The target was a helix-turn-helix domain-containing protein from Bacillus thuringiensis.

Target sequence: MNIYEKSHKLSDSEFKRLIGVQRDTFEEMLQILRKAYAYIHQSRGRKSKLLIEEMLFVTLKYLRQYPTMKELAFEYNVAESTIHRTITWVEDILIRSRKFTLPSRKALVQSNSSIEYV

Starting nanobody, numbered sequentially along the chain: EVQLVESGGGLVRAGGSLRLSCAASLRDPSRIIFTMGWFRQDPGKEREFVAAINMIDGDTSYPDSVKGRFTISKDNARNAVYLQMNNLKPEDTAVYYCAVSWVYSTKAEEYAYWGQGTQVTVSS

Predicted structure:
Amino acid sequence: MNIYEKSHKLSDSEFKRLIGVQRDTFEEMLQILRKAYAYIHQSRGRKSKLLIEEMLFVTLKYLRQYPTMKELAFEYNVAESTIHRTITWVEDILIRSRKFTLPSRKALVQSNSSIEYV
Amino acid sequence: EVQLVESGGGLVRAGGSLRLSCAASLRDPSRIIFTMGWFRQDPGKEREFVAAINMIDGDTSYPDSVKGRFTISKDNARNAVYLQMNNLKPEDTAVYYCAVSWVYSTKAEEYAYWGQGTQVTVSS
Repeated sequence: MNIYEKSHKLSDSEFKRLIGVQRDTFEEMLQILRKAYAYIHQSRGRKSKLLIEEMLFVTLKYLRQYPTMKELAFEYNVAESTIHRTITWVEDILIRSRKFTLPSRKALVQSNSSIEYV
Repeated sequence: EVQLVESGGGLVRAGGSLRLSCAASLRDPSRIIFTMGWFRQDPGKEREFVAAINMIDGDTSYPDSVKGRFTISKDNARNAVYLQMNNLKPEDTAVYYCAVSWVYSTKAEEYAYWGQGTQVTVSS
């Protein structure tokens, strides 16, 4: 059972405490990422080593807890460069959608940060 | 690095319909177009927002002046959008421009690439 399937056993309060966003927001982010991925890969054969939901979990964990990319790479059994590219891509798509506000590094350092929504 | 080709303009009587088309050609097929939109312009006036569609999720935006009469739709496989214009009025007469943005937006200044425009003329 992957981390996304496990998350369905959490209450909405537990989900927000663990992931840092409300479940409904996570699901909206996930749908946008899935559609963006499909748009890019309609005629291409290249596939990510991570599931789209894993890409989102990795990114949100990074933004909330600032684990090293090596720790994330070990946890997800992928190269560290894969983690870096994953976080960059997810952030880019979410920012360009104009539907979410992601915390900056400075904001995360100065507060117990959460991801805000627009 | 994005080229836009509009079509479908012409002359129509008030109350009639037209369907505009716009296809985008990207040099880098890995780039994501977030928004395709339509703007229109009368001579001597600023461009007016007409319609936009989020190419990712299909969300649409319209100003009140066209809401209910105009419908934007997309075809991601072709990087194309269409503007169905129904119940046309003489005040809809303008040059219609297709445009592309790298972010979701209804603001002309945030669109990076523009078509040459297609004339729509609505006679009374």

Nothing here was measured: every structure and every effect on binding is a computer prediction.

The first mutant was I32F, in the binder's CDR1 loop, where Ile32 rested against the target's Tyr39 and Ile40 and made a backbone hydrogen bond to its Arg96. Predicted affinity stayed about level with the starting design, and the swap was not kept. The phenylalanine added packing against target Ile93 and Arg96, and binder Ile33 gained a backbone hydrogen bond to Tyr39. Binder Phe34 lost its hold on Ile93, however, so the changes may have cancelled out.

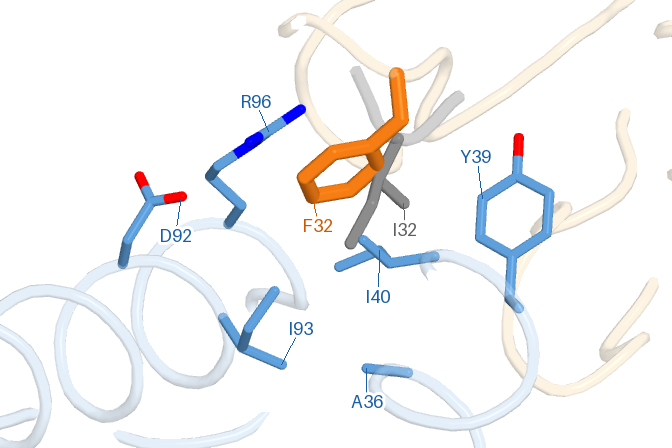
I32F near target Tyr39, Ile40, Ile93 and Arg96, with the old side chain in gray, the new one in orange and target residues in blue. These views use one predicted model apiece and draw its polar contacts as dashes; a bond that most other predictions lack is treated as absent in the text.

S30M replaced a CDR1 serine that had no lasting contact with the target. In the prediction, this mutant looked like neither a better nor a worse binder than the start, so serine stayed. The methionine reached target Ile40, but a flexible side chain may have gained little from that touch.

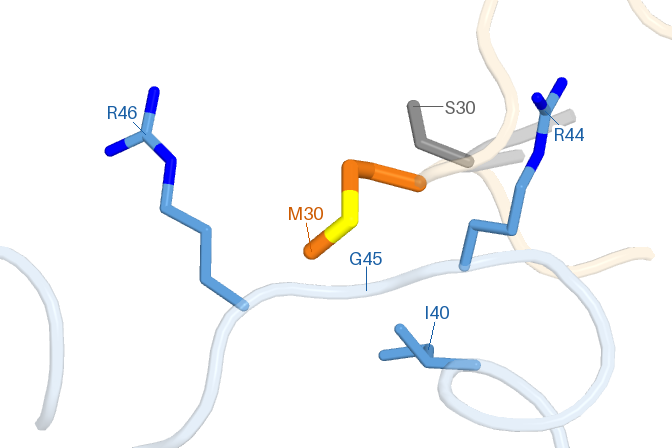
S30M near target Ile40, Arg44, Gly45 and Arg46.

Y104W changed a CDR3 tyrosine whose backbone formed hydrogen bonds with the target's Arg96 backbone and with its Arg98. The predicted effect on affinity was beneficial, and this became the best design so far. Tryptophan kept both bonds and also lay against target Ser97 and Arg98. Its broad ring probably covered more of the surface where the target's helix gives way to a loop.

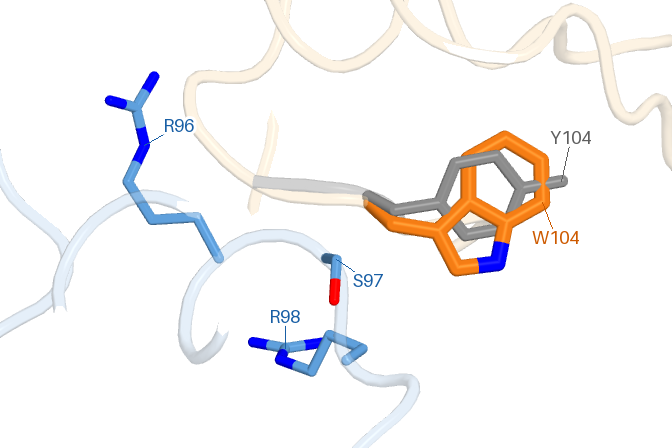
Y104W beside target Arg96, Ser97 and Arg98, with the old binder laid onto the new pose.

In CDR2, D57Y replaced an aspartate that formed a salt bridge with target Lys99. Computed affinity fell far below that of the best design so far. The mutant could not be placed reliably on the target, leaving no contacts to interpret. Lost charge, added bulk or both could have been responsible.

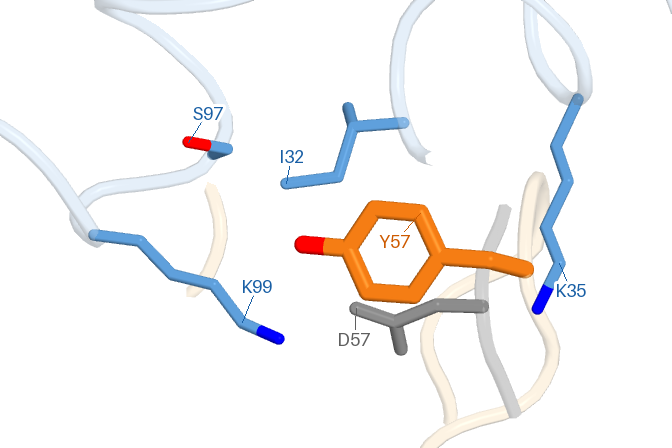
D57Y near the target's Ile32, Lys35, Ser97 and Lys99.

I32Q+V103Y altered two loops at once. Binder Ile32 sat against target Tyr39 and Ile40, while Val103 in CDR3 leaned on target Arg96 and Arg98. The pair was predicted to be a much worse binder than the best design so far, and no dependable binding mode emerged. A polar glutamine may have suited the greasy patch poorly, or tyrosine may have crowded the arginines, but the two effects could not be separated.

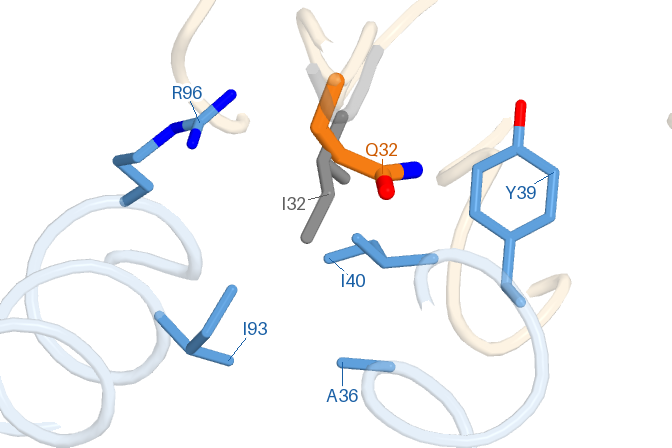
The I32Q swap among target Ala36, Tyr39, Ile40, Ile93 and Arg96.

I56V trimmed one carbon from a CDR2 isoleucine that touched Lys35, Ala36 and Tyr39 on a target helix. The modelled effect on affinity was favorable, and the swap joined Y104W in the best design so far. Valine still met Lys35 and Ala36 but no longer reached Tyr39. The shorter side chain may have sat more comfortably against the helix, though the contacts alone did not explain the gain.

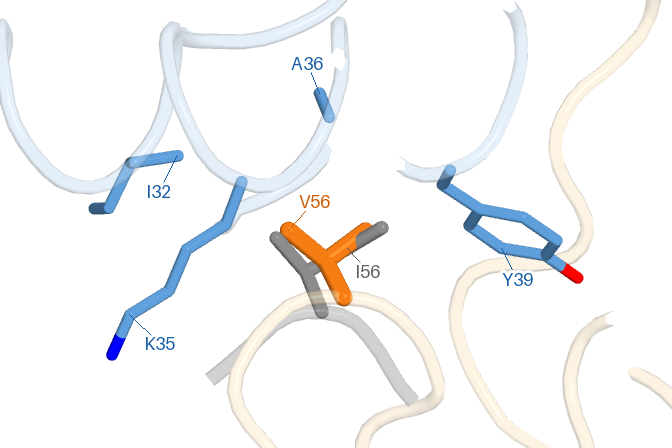
I56V beside the target's Ile32, Lys35, Ala36 and Tyr39.

S105V changed a CDR3 serine that only grazed target Arg98. Predicted affinity showed no real departure from the best design so far, and the swap was left behind. Valine brushed Arg98 just as lightly, suggesting that this position lay at the fringe of the interface.

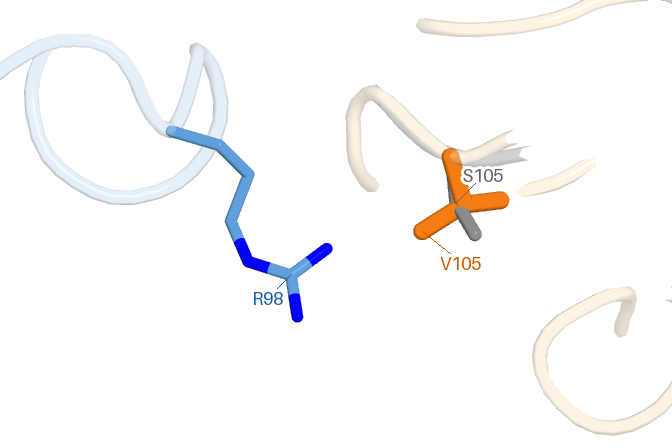
S105V next to target Arg98.

E110Q took the charge off a CDR3 glutamate that formed a salt bridge with the same arginine. This mutant was predicted to bind less well than the best design so far. Glutamine made only faint contact with target Arg98, and binder Trp104 lost its backbone hydrogen bond to that residue too. The salt bridge may therefore have helped hold the arginine in place for the rest of the loop.

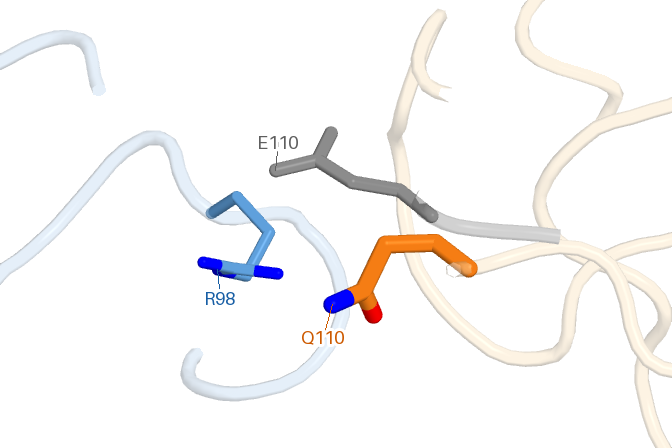
E110Q next to target Arg98.

I33V+W102F shrank two binder residues. Ile33 in CDR1 skimmed target Tyr39 and Arg96, and Trp102 in CDR3 made a backbone hydrogen bond to Arg96. The expected effect on affinity was detrimental, so the pair was dropped. Val33 lightly touched only Tyr39, and Phe102 lacked the hydrogen bond. Tryptophan may have helped shape CDR3, although neither swap was tested alone.

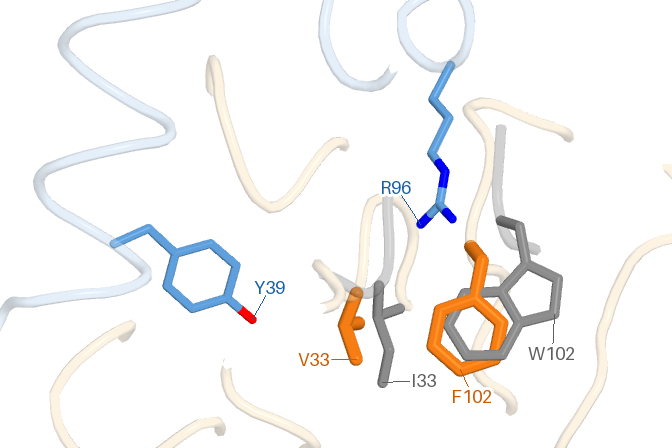
I33V+W102F near target Tyr39 and Arg96.

D57N exchanged the CDR2 aspartate paired with target Lys99 for a neutral residue of nearly the same shape. Predicted affinity declined steeply from the best design so far. Asparagine made no salt bridge and only glanced off target Lys35 and Lys99. With size hardly changed, the lost charge was the likely cause, at least in this version of the binder.

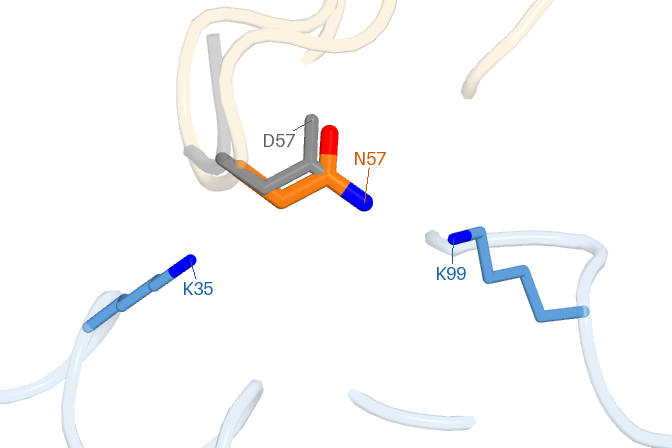
D57N near target Lys35 and Lys99.

I32F+I33V combined two CDR1 swaps seen earlier. At this stage binder Ile32 touched target Ala36, Tyr39 and Ile40 and hydrogen bonded to Arg96 through the backbone, while Ile33 skimmed Tyr39 and Arg96. The mutant looked like a better binder in the prediction and became the best design so far.

Phe32 kept the hydrogen bond and spanned target Tyr39, Ile40, Ile93 and Arg96, again taking over Ile93 from binder Phe34. Val33 stayed in light contact. Since I32F alone had made no difference at the start, the ring may have benefited from its smaller neighbor or from the swaps adopted in between. Val33 could also have helped in its own right.

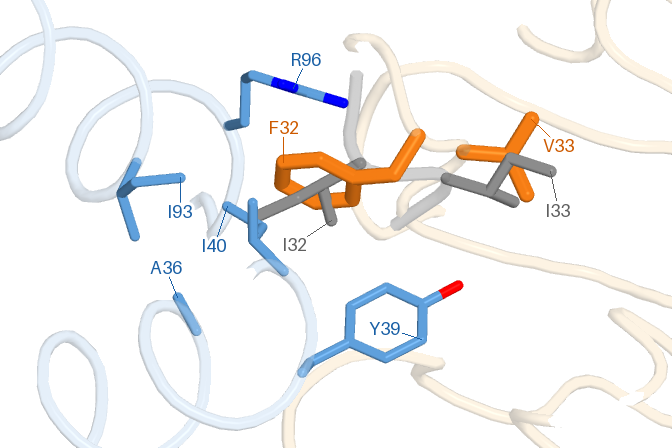
I32F+I33V among target Ala36, Tyr39, Ile40, Ile93 and Arg96.

F32D put an aspartate in place of that ring, which lay across target Tyr39, Ile40, Ile93 and Arg96. The computed effect on affinity was severely detrimental, and the binder's position on the target became uncertain. A small charged group would probably cover this largely nonpolar patch poorly and pay heavily for shedding its water.

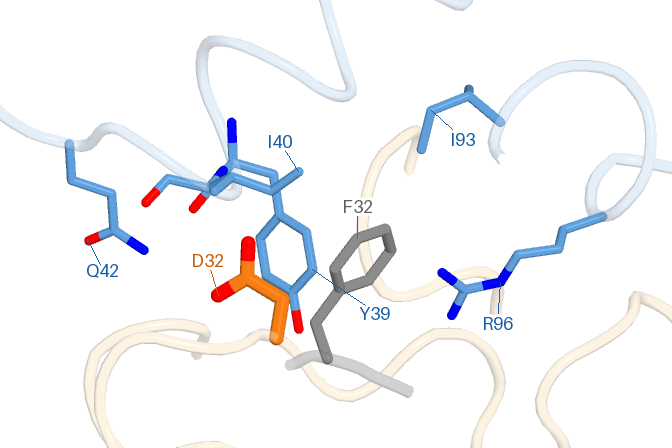
F32D laid onto the earlier design's pose, near target Tyr39, Ile40, Gln42, Ile93 and Arg96.

F32V+V56R changed the same phenylalanine along with the CDR2 valine that nestled against target Lys35 and Ala36. Modelled affinity dropped far below the best design so far, and there was no trustworthy complex to inspect. Losing the ring could have hurt, as could placing a long, positive arginine beside a target lysine.

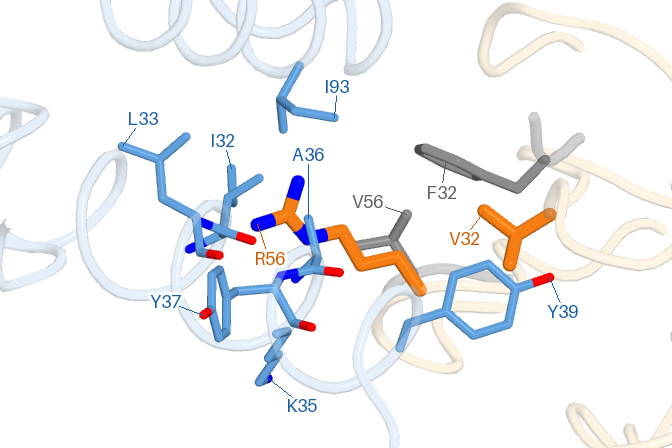
F32V+V56R laid onto the earlier design's pose, near target Lys35, Ala36, Tyr39 and Ile93.

F32V then came alone, shortening the side chain that reached from target Tyr39 and Ile40 to Ile93 and Arg96. It was predicted to be a much worse binder than the best design so far. Valine retained Tyr39, Ile40 and the backbone hydrogen bond but gave up the packing against Ile93 and Arg96. It was probably too small to bridge the patch. This swap was enough for a large loss, which left the role of V56R unknown.

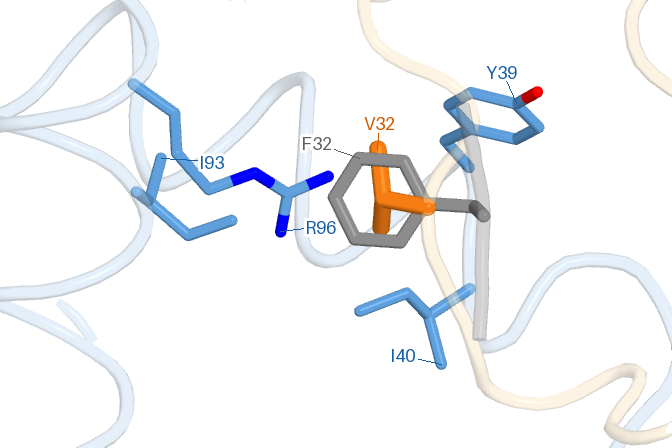
F32V among target Tyr39, Ile40, Ile93 and Arg96.

D57T+A112D removed a negative charge from CDR2 and added one to CDR3. By now binder Asp57 no longer bridged to target Lys99 and only grazed Lys35, while binder Ala112 had no stable target contact. Essentially no effect on affinity was predicted, and neither swap was kept. Thr57 settled against Lys35, and Asp112 found no steady partner. The charge at position 57 may have mattered less once its salt bridge was gone, though compensation by Asp112 could not be excluded.

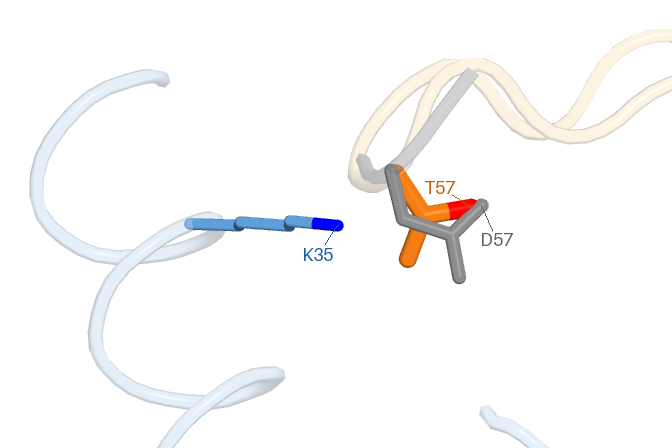
The D57T swap next to target Lys35.

V33I+W102D restored the CDR1 isoleucine where valine brushed target Tyr39 and Arg96, and replaced the CDR3 tryptophan whose backbone bonded to Arg96. Predicted affinity declined from the best design so far. Asp102 kept that bond and Ile33 gained a backbone hydrogen bond to Tyr39, but binder Phe32 lost its own to Arg96. Either swap could have shifted how the loops met this arginine.

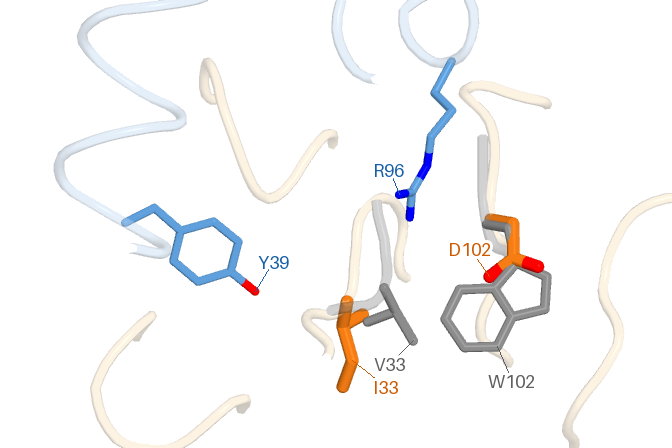
V33I+W102D near target Tyr39 and Arg96.

F32Q+D57N introduced two amide side chains. One replaced the ring spanning target Tyr39, Ile40, Ile93 and Arg96, and the other the aspartate in slight contact with target Lys35. In the prediction, this looked like a far weaker binder than the best design so far, with no well-defined placement on the target. Loss of the ring was a plausible cause given the earlier mutants, but D57N may have contributed.

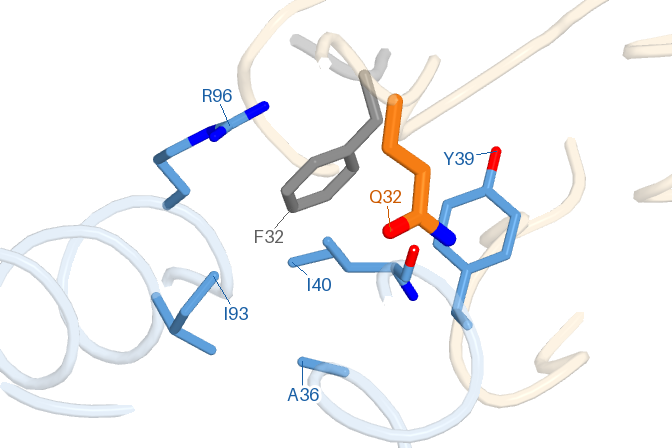
The F32Q swap laid onto the earlier design's pose, near target Ala36, Tyr39, Ile40, Ile93 and Arg96.

V103D placed a negative charge where the CDR3 valine leaned on target Arg96 and Arg98. The predicted effect on affinity was strongly detrimental, so valine stayed. Yet the aspartate kept contact with both arginines and formed salt bridges to them, and binder Val33 gained a backbone hydrogen bond to target Tyr39. These contacts did not explain the loss. One possibility is that stripping water from the carboxylate cost more than the salt bridges repaid.

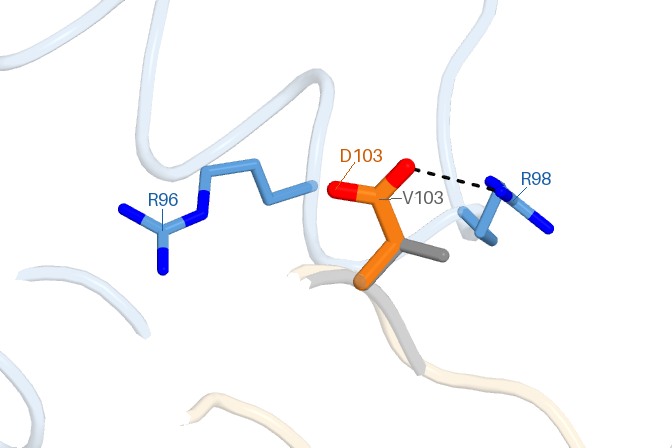
V103D beside target Arg96 and Arg98.

The best design overall carried I32F+I33V+I56V+Y104W. It was predicted to bind far better than the starting nanobody, with a confidently modelled interface.

Final sequence: EVQLVESGGGLVRAGGSLRLSCAASLRDPSRFVFTMGWFRQDPGKEREFVAAINMVDGDTSYPDSVKGRFTISKDNARNAVYLQMNNLKPEDTAVYYCAVSWVWSTKAEEYAYWGQGTQVTVSS

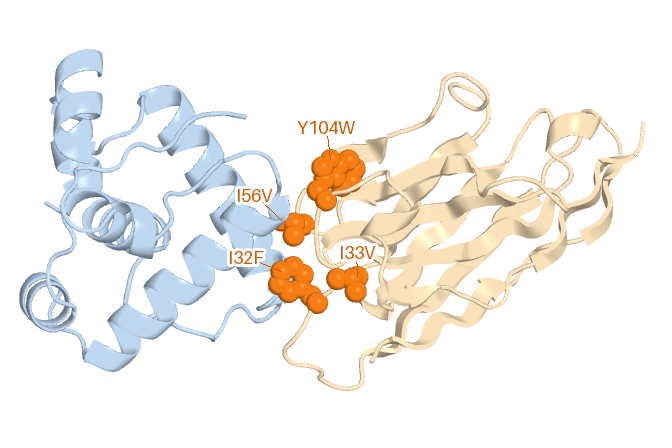
The final complex, with the target in pale blue, the binder in pale orange and the side chains that differ from the start as orange spheres.

The predictions favored a binder that covered two neighboring parts of this target: the helical surface from Lys35 to Ile40, and the stretch from Ile93 to Arg98. An aromatic Phe32 on the binder, accompanied by Val33, linked the two. On the first surface, a compact valine was preferred to isoleucine at binder position 56, while binder Met55 and framework Asn76 rested against target Tyr39. On the second, binder Phe34 met target Arg96 and Ser97, and CDR3 supplied backbone hydrogen bonds from Trp102 and Trp104. That loop did best with a small nonpolar residue at 103, a broad ring at 104 and a negative charge at 110 to pair with target Arg98.

The predictions argued against small or polar residues at binder position 32, against neutralizing Glu110, and against aspartate at 103, however inviting the nearby arginines looked. Both mutants that replaced Trp102 fared worse, though each carried a second swap. Aspartate remained the safest choice at 57, where tyrosine and asparagine were costly while the salt bridge to target Lys99 was present. The swaps tried at binder positions 30, 105 and 112 brought no predicted gain.